Interviewer: The target is a putative 5-formyltetrahydrofolate cyclo-ligase from Actinomycetaceae: MVRSFDEAWARLGGPRLPALFLPLPTEPDLTWVVEAVPECLLPVVTIAGVPIEDPEWGLHRAGEALAAPSQWRPTDGSNPRRLAGPEGIARADVVVVPALAVDESGTRLGQGGGWYDRTLPHRRDGVPVLACVFDDEVREAGTLPREAHDVRVDGVITPSTFRLFDPV

The starting nanobody, numbered sequentially, is: EVQLVESGGGLVQPGRSLTLSCAASGFTLEGLLAGWYRQAPGKQRELVAAIEDTVAIYADSVKGRFTISRDNAKNSIYLQMNSLRPEDTALYYCAAKDQNKRTGPYWGQGTQVTVSS

The predicted pose of the binder on its target:
């Protein structure tokens, strides 16, 4: 992942505040990138251990602990740098999202629940959205189902490569 | 028999240098993401440095003092630690990740570095 992110950063002009995520065991492990970037936005999905419905973001700085009893969960909203509400993503200059699969037309297959689809519309215009998936999770264009409200991804980061898809 | 074996730890004075080595056996490091973590008593494990091909990343606390390198011929990675400080005292672990696997990284057993006068 580190090499693919270095390639992406070079192409995108050196983003300064990425929106990233803490991976599930079945997702590509970008934790090493989260630990090394000076700052990033991470999803907040609980407050004091209690699940919240709406997307929220928290600012994470390099050197801060990522560990929690549920290490595969996003950060908790007791973080003093919590950005309440889905609008916190407006600070990001690139957004990296998980997916089960992505096709080359920019359609992504999510886990359900529409968490990213509810926050992505609040990103600044022109901020790219990249799916972070394994190499075998990239499909041919038009092979994944797309709903009218789904936010398209602009490209993909995999363990082996970074690519921007053609504009639609 | 997949192993990562760290060596080169020890007791050193502040301001001195130390080189850690990590040798892989039972698998090839070339093409993998590999790096160093450390854990001080009562603290969480933290990233120190990682390398994938020729691209290296560092924790802010060690930038400019530590250098990670890879020698594919020796199937090894190294951590050059300069200007050591008491807060660098920790158990240092080597780790390697096959980015195409869905399991966690391979881990070494660690080598102790103690920085004290």
């Amino acid at each position: 992942m580190v090499r693919s992110f270095d390639e992406a950063w070079a192409r995108l002009g050196g983003p300064r505040l990425p929106a990233l995520f803490l991976p599930l065991p079945t997702e590509p492990d970008l934790t090493w990138v989260v630990e090394a970037v000076p700052e990033c936005l991470l999803p907040v999905v609980t407050i004091a251990g209690v699940p919240i419905e709406d997307p929220e973001w928290g600012l994470h700085r390099a050197g801060e602990a990522l560990a929690a009893p549920s290490q595969w969960r996003p950060t908790d909203g007791s973080n003093p740098r919590r950005l309440a509400g889905p609008e916190g993503i407006a600070r990001a200059d690139v957004v990296v999202v998980p997916a089960l699969a992505v096709d080359e037309s920019g359609t992504r297959l999510g886990q359900g629940g529409g968490w990213y689809d509810r926050t992505l519309p609040h990103r600044r215009d022109g901020v790219p959205v990249l799916a972070c998936v394994f190499d075998d999770e990239v499909r041919e264009a038009g092979t994944l189902p797309r709903e009218a409200h789904d936010v398209r991804v602009d490209g993909v980061i995999t363990p082996s490569t970074f690519r921007l898809f053609d504009p639609v | 028999e997949v192993q990562l074996v760290e060596s080169g730890g020890g007791l050193v004075q502040p301001g001195r240098s130390l080189t850690l080595s990590c040798a892989a056996s039972g698998f090839t490091l070339e093409g993998l993401l590999a790096g160093w973590y450390r854990q001080a008593p009562g603290k969480q494990r933290e990233l120190v440095a990682a390398i994938e091909d020729t691209v290296a990343i560092y924790a802010d606390s060690v930038k400019g003092r530590f250098t990670i390198s890879r020698d594919n011929a020796k199937n090894s990675i190294y951590l050059q630690m300069n200007s050591l400080r008491p807060e660098d005292t920790a158990l240092y672990y080597c780790a390697a990740k096959d980015q195409n696997k869905r399991t966690g990284p391979y881990w070494g057993q660690g080598t102790q570095v103690t920085v004290s006068s």

Designer: All structures and binding outcomes here are predictions, with no experiments behind them.

Interviewer: Would ordering I57V with K101Y give me a better binder?

Designer: No, a far worse one is predicted. In CDR2, I57 rests against target V2 and A36, while K101 in CDR3 grazes target F134. Valine may leave a hydrophobic gap, but the variant cannot be placed reliably, and neither change is isolated.

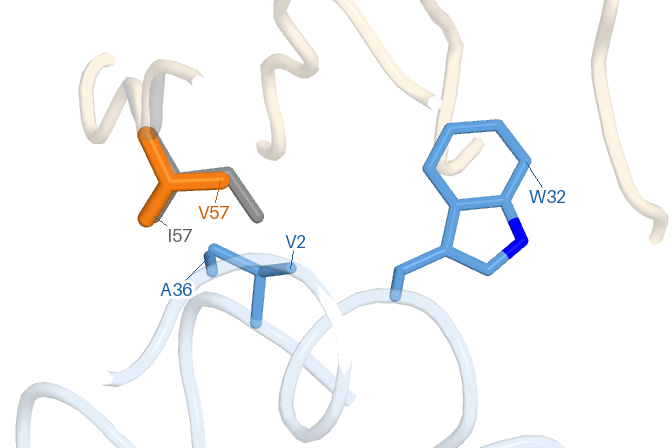
I57V overlaid on the earlier pose near target V2, W32 and A36, with the old side chain gray, the new orange and target residues blue. In every panel, a dashed line is a polar contact in that particular model; the text follows the consensus of the predictions, so the two can differ.

Interviewer: Will A50L, Q99M and N100S let the binder engage more strongly?

Designer: No, far less strongly, by prediction. A50 in CDR2 touches target W32. In CDR3, Q99 meets target M1 and P159, and N100 skims target F134, D135 and P159. No dependable arrangement emerges to show which replacement hurts.

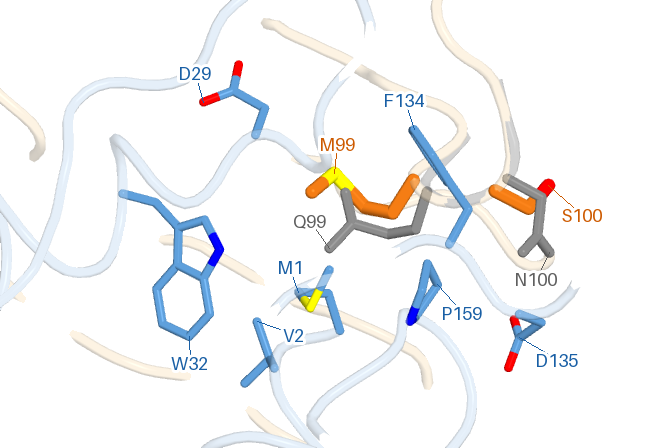
Q99M and N100S near target M1, F134, D135 and P159.

Interviewer: I need something at least as good as the running best. Does A50L alone clear that bar?

Designer: No, it is predicted to fall short. Alanine already reaches target W32, so leucine may crowd these particular surroundings, though its placement is uncertain.

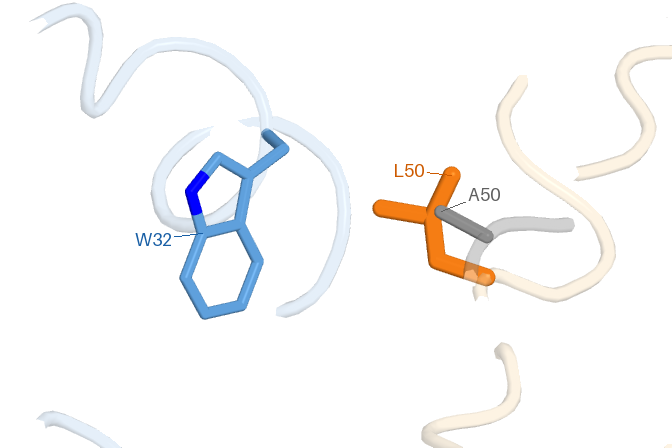
A50L beside target W32.

Interviewer: Should Q99M alone bind worse than the running best?

Designer: Yes, worse binding is expected. Methionine removes the polar amide lying against target M1 and P159. With no trustworthy new pose, the contacts don't explain the loss.

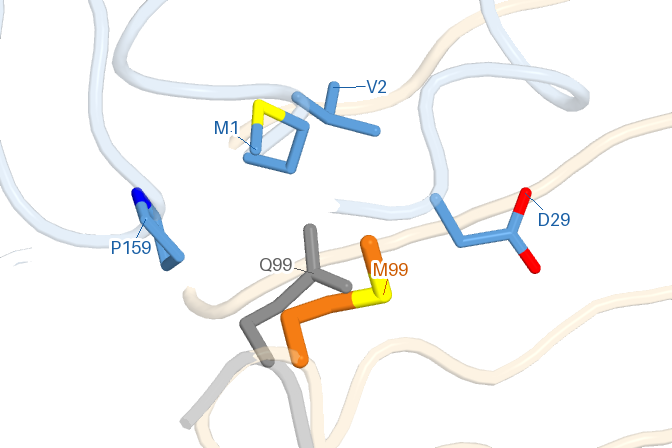
Q99M near target M1, V2, D29 and P159.

Interviewer: What does K97R do to binding?

Designer: Decline, as modelled. K97 in CDR3 only brushes target D29. Arginine keeps the positive charge, so its broader tip may be the trouble, but its contacts are unresolved.

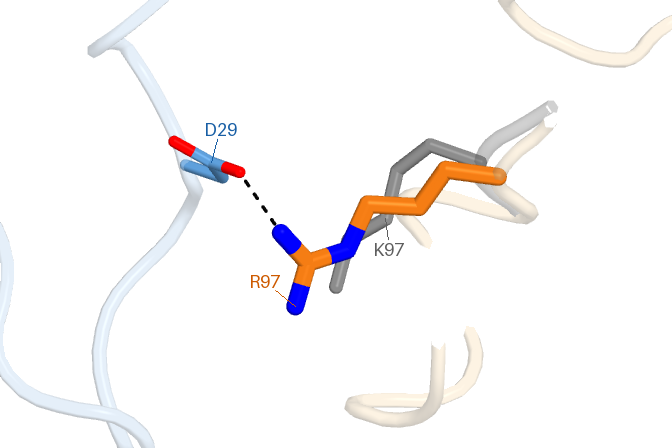
K97R beside target D29.

Interviewer: Would Q99M, N100S and G104P together give me a better binder?

Designer: Yes, a better one is predicted, and it replaces the start as the running best. M99 lies against target M1 and D29, and S100 stays peripheral. In CDR2, E52 gains packing with target M1 and V2, and V55 with V2. Binder A50 and framework Y37 lose their packing against target W32. P104 makes no lasting contact but may stiffen CDR3. Since Q99M alone hurts, the combination seems to matter.

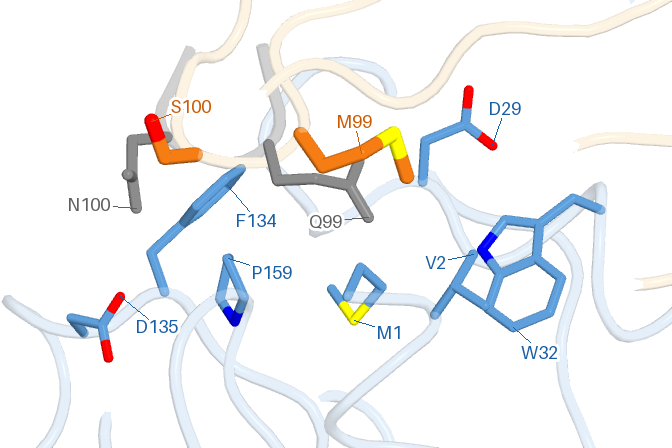
Q99M and N100S near target M1, D29, F134 and P159.

Interviewer: On this background, will A50L make the binder engage more strongly?

Designer: No, about as strongly in the prediction. Leucine reaches target W32, which alanine no longer holds, but that brings no clear gain. The running best keeps alanine.

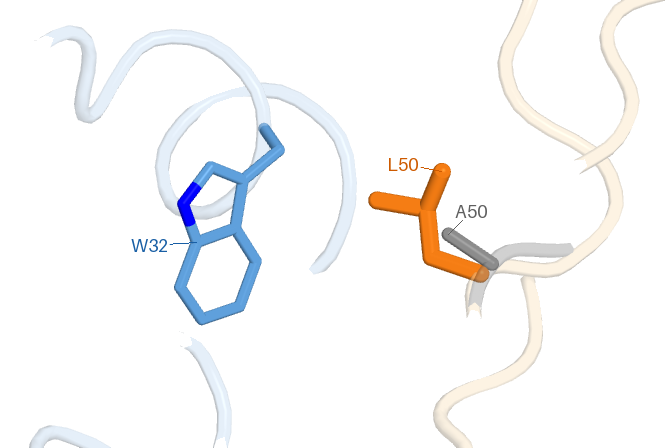
A50L beside target W32.

Interviewer: Does L33V at least match the running best?

Designer: Yes, it is predicted to surpass it, and is carried forward. In CDR1, L33 touches target V2 and W32, whereas valine keeps only V2. Binder E52 shifts its packing from target M1 to R3, and M99 leaves target D29. The smaller side chain may let the surfaces settle together more comfortably.

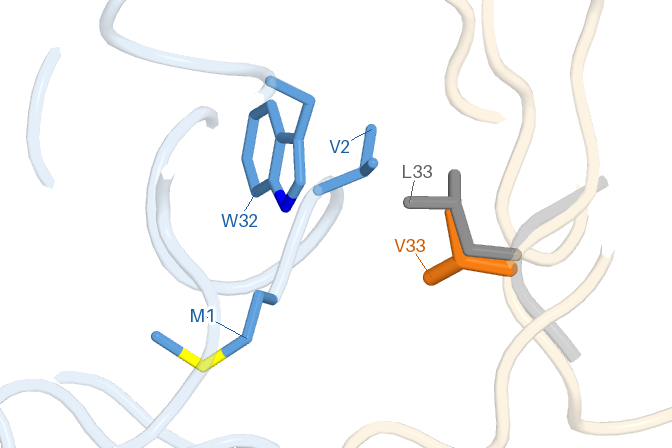
L33V near target M1, V2 and W32.

Interviewer: Should E52W with V55Y bind worse?

Designer: Yes, far worse by prediction. E52 hydrogen-bonds to the backbone of target M1, V2 and R3, and V55 nestles against target V2, R3 and D6. Tryptophan cannot reproduce a carboxylate's bonding, and two aromatics may overfill the site. No convincing complex emerges.

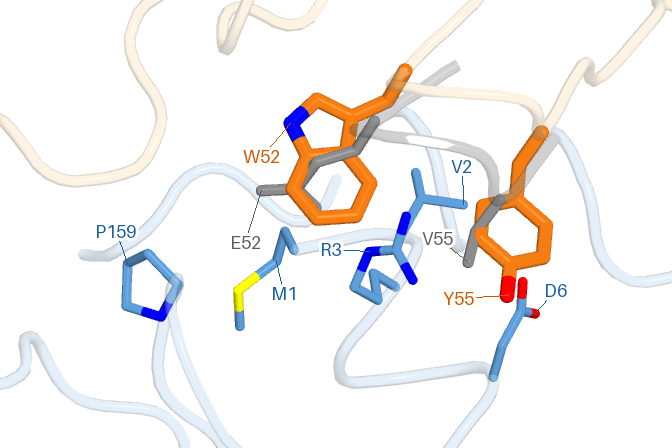
E52W and V55Y near target M1, V2, R3 and D6.

Interviewer: How would you sum up V55Y with I57D?

Designer: A steep predicted decline. Aspartate puts a charge where I57 covers the hydrophobic target residues V2 and W32, and tyrosine adds bulk near target R3 and D6. Either could explain why the binder finds no clear position.

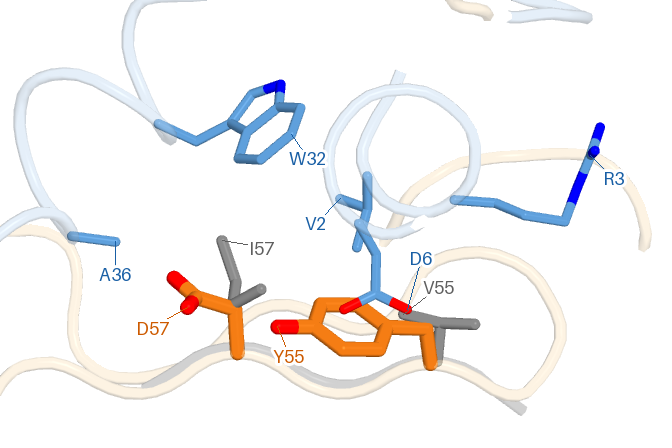
V55Y and I57D overlaid on the earlier pose near target V2, R3, D6 and W32.

Interviewer: Would ordering A50L with S100Q improve on what I have?

Designer: Yes, it is computed to bind better and becomes the running best. A50 only grazes target V2, while leucine presses against both V2 and W32. Serine's faint contacts give way to glutamine hydrogen-bonding with target D135 and leaning on P159. Binder E52 also regains packing with target M1. Perhaps L33V has made room for leucine, but the two new changes cannot be credited separately.

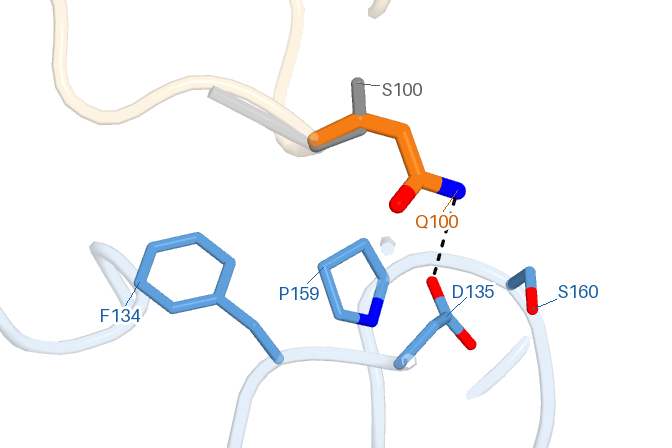
S100Q near target F134, D135, P159 and S160.

Interviewer: Will M99F strengthen engagement?

Designer: No, modelled strength is about the same, so methionine stays. Phenylalanine keeps target M1 and P159 and adds D29 and W32, while binder R102 gains a salt bridge to target D136. However, Q100 loses its bond to target D135, and E52 its packing with target M1. Gains and losses may cancel.

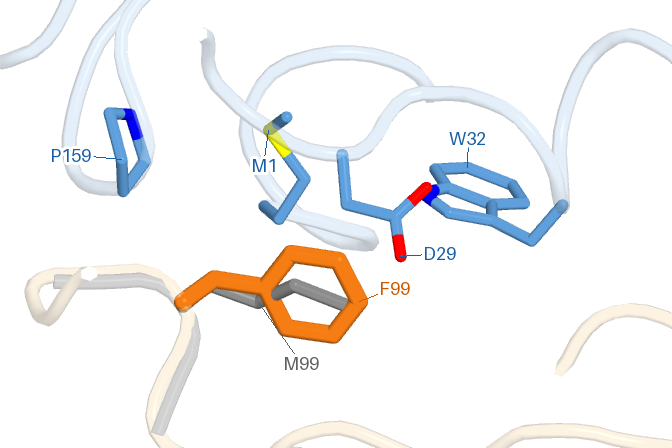
M99F near target M1, D29, W32 and P159.

Interviewer: Does a design with E52R, V55L and K101T meet the standard of the running best?

Designer: No, it is predicted to fall far short. Arginine replaces the backbone-binding E52 with a positive charge beside target R3, a plausible repulsion. Yet leucine also enlarges V55 near target R3 and D6, and threonine alters a light contact with target F134. Without a credible pose, the blame stays unassigned.

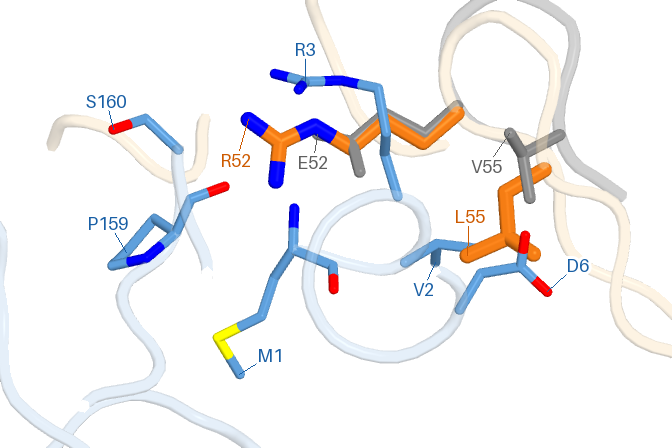
E52R and V55L overlaid on the earlier pose near target M1, V2, R3 and D6.

Interviewer: Should I expect V55E to bind worse?

Designer: Yes, the prediction is far worse. Valine sits against target R3 and D6. Glutamate could in principle pair with the arginine, but repulsion from target D6 and the binder's own E52 and D53 may dominate. Its position remains undetermined.

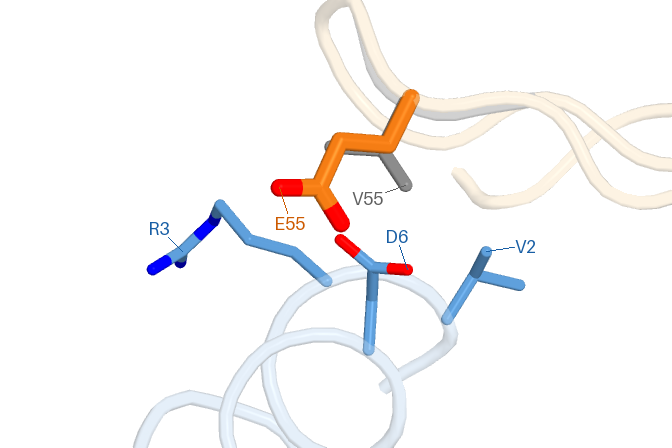
V55E overlaid on the earlier pose near target V2, R3 and D6.

Interviewer: Briefly, what is the consequence of I57Y?

Designer: A large decline in predicted binding. Isoleucine fits against target V2 and W32, where a rigid aromatic ring may be too big. No reliable new contacts are available to confirm that.

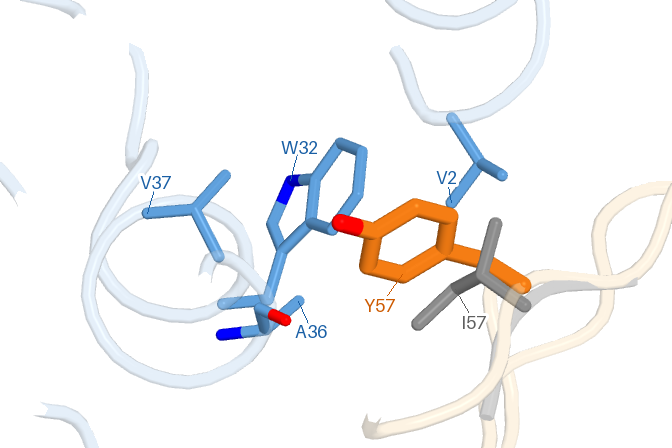
I57Y near target V2, W32, A36 and V37.

Interviewer: Would M99V be a better binder to order?

Designer: No, it is expected to be far worse. Methionine spans target M1 and P159. Short, branched valine probably lacks that reach, although the variant's placement is too doubtful to tell.

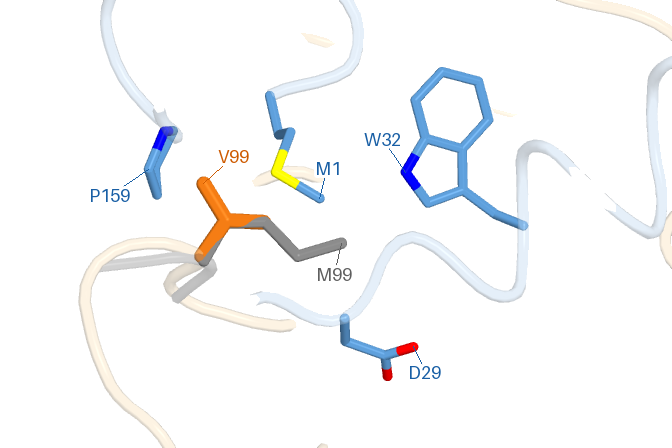
M99V overlaid on the earlier pose near target M1, D29, W32 and P159.

Interviewer: Will the binder changes L32A and L50A tighten its hold?

Designer: No, the modelled hold is far weaker. Position 50 loses target V2 and W32, and the binder shifts, separating its V33 from target V2, I57 from target W32 and Q100 from target P159. Binder position 32 in CDR1 has no stable target contact either way, but leucine there may support the loop, so both changes could contribute.

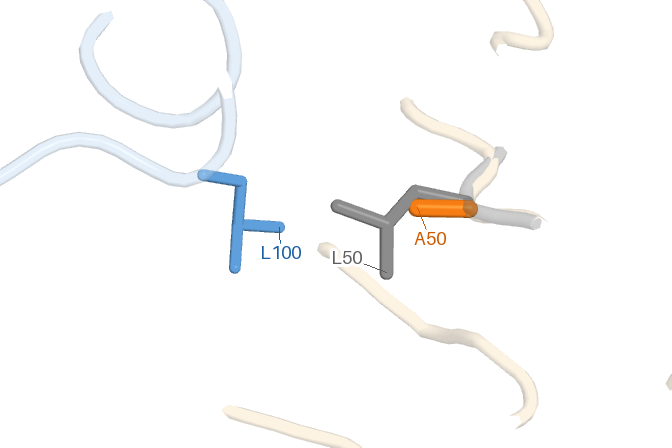
L50A near target L100, with the old binder overlaid on the new pose.

Interviewer: Is a design with E52Y, D53E and R102N at least as good as the running best?

Designer: No, it falls far below in the prediction. Tyrosine removes the carboxylate gripping the target's N-terminal backbone, and D53E lengthens the salt-bridge partner of target R3. Asparagine replaces an arginine that lies against target F134 and pairs with E137. Any of these could account for the lack of a well-defined complex.

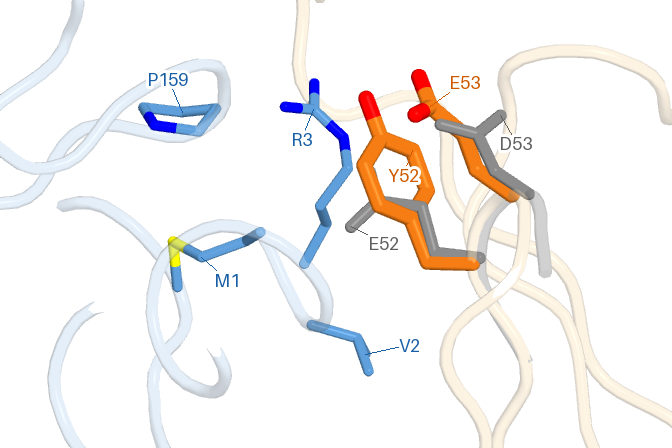
E52Y and D53E overlaid on the earlier pose near target M1, V2, R3 and P159.

Interviewer: Which design is best overall?

Designer: The one carrying L33V, A50L, Q99M, N100Q and G104P relative to the start. It has a confidently modelled interface and is predicted to bind far better: EVQLVESGGGLVQPGRSLTLSCAASGFTLEGLVAGWYRQAPGKQRELVALIEDTVAIYADSVKGRFTISRDNAKNSIYLQMNSLRPEDTALYYCAAKDMQKRTPPYWGQGTQVTVSS

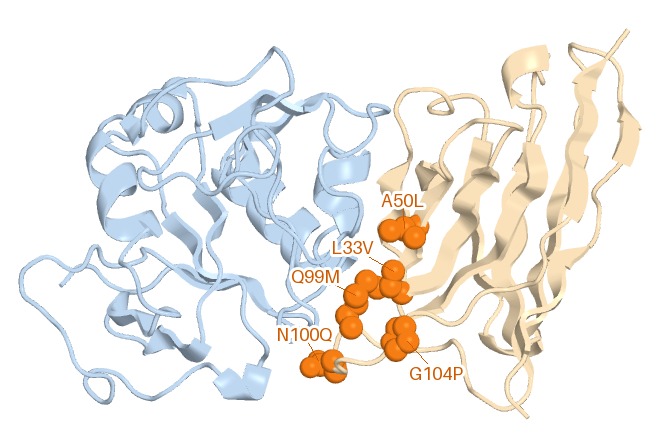
The final complex, with the target pale blue, the binder pale orange and side chains that differ from the start as orange spheres.

Interviewer: What does this target want from a binder?

Designer: The predictions favor acidic side chains at the target's N-terminus, with binder E52 holding the backbone and D53 pairing with target R3. Alongside, they favor aliphatic V33, L50 and I57 over the patch formed by target V2 and W32, and a compact, neutral V55. Leucine's value at 50 appears to depend on the rest of the binder.

In CDR3, they favor methionine or phenylalanine at 99 to reach target M1 and P159, and lysine over arginine at 97 near target D29. The best design also pairs Q100 with target D135 and R102 with target E137, and carries P104, though none of these is tested alone.

They argue against glutamate at 55, tyrosine at 57 and valine at 99. Combined changes also caution against replacing E52, enlarging V55, or shortening or charging I57.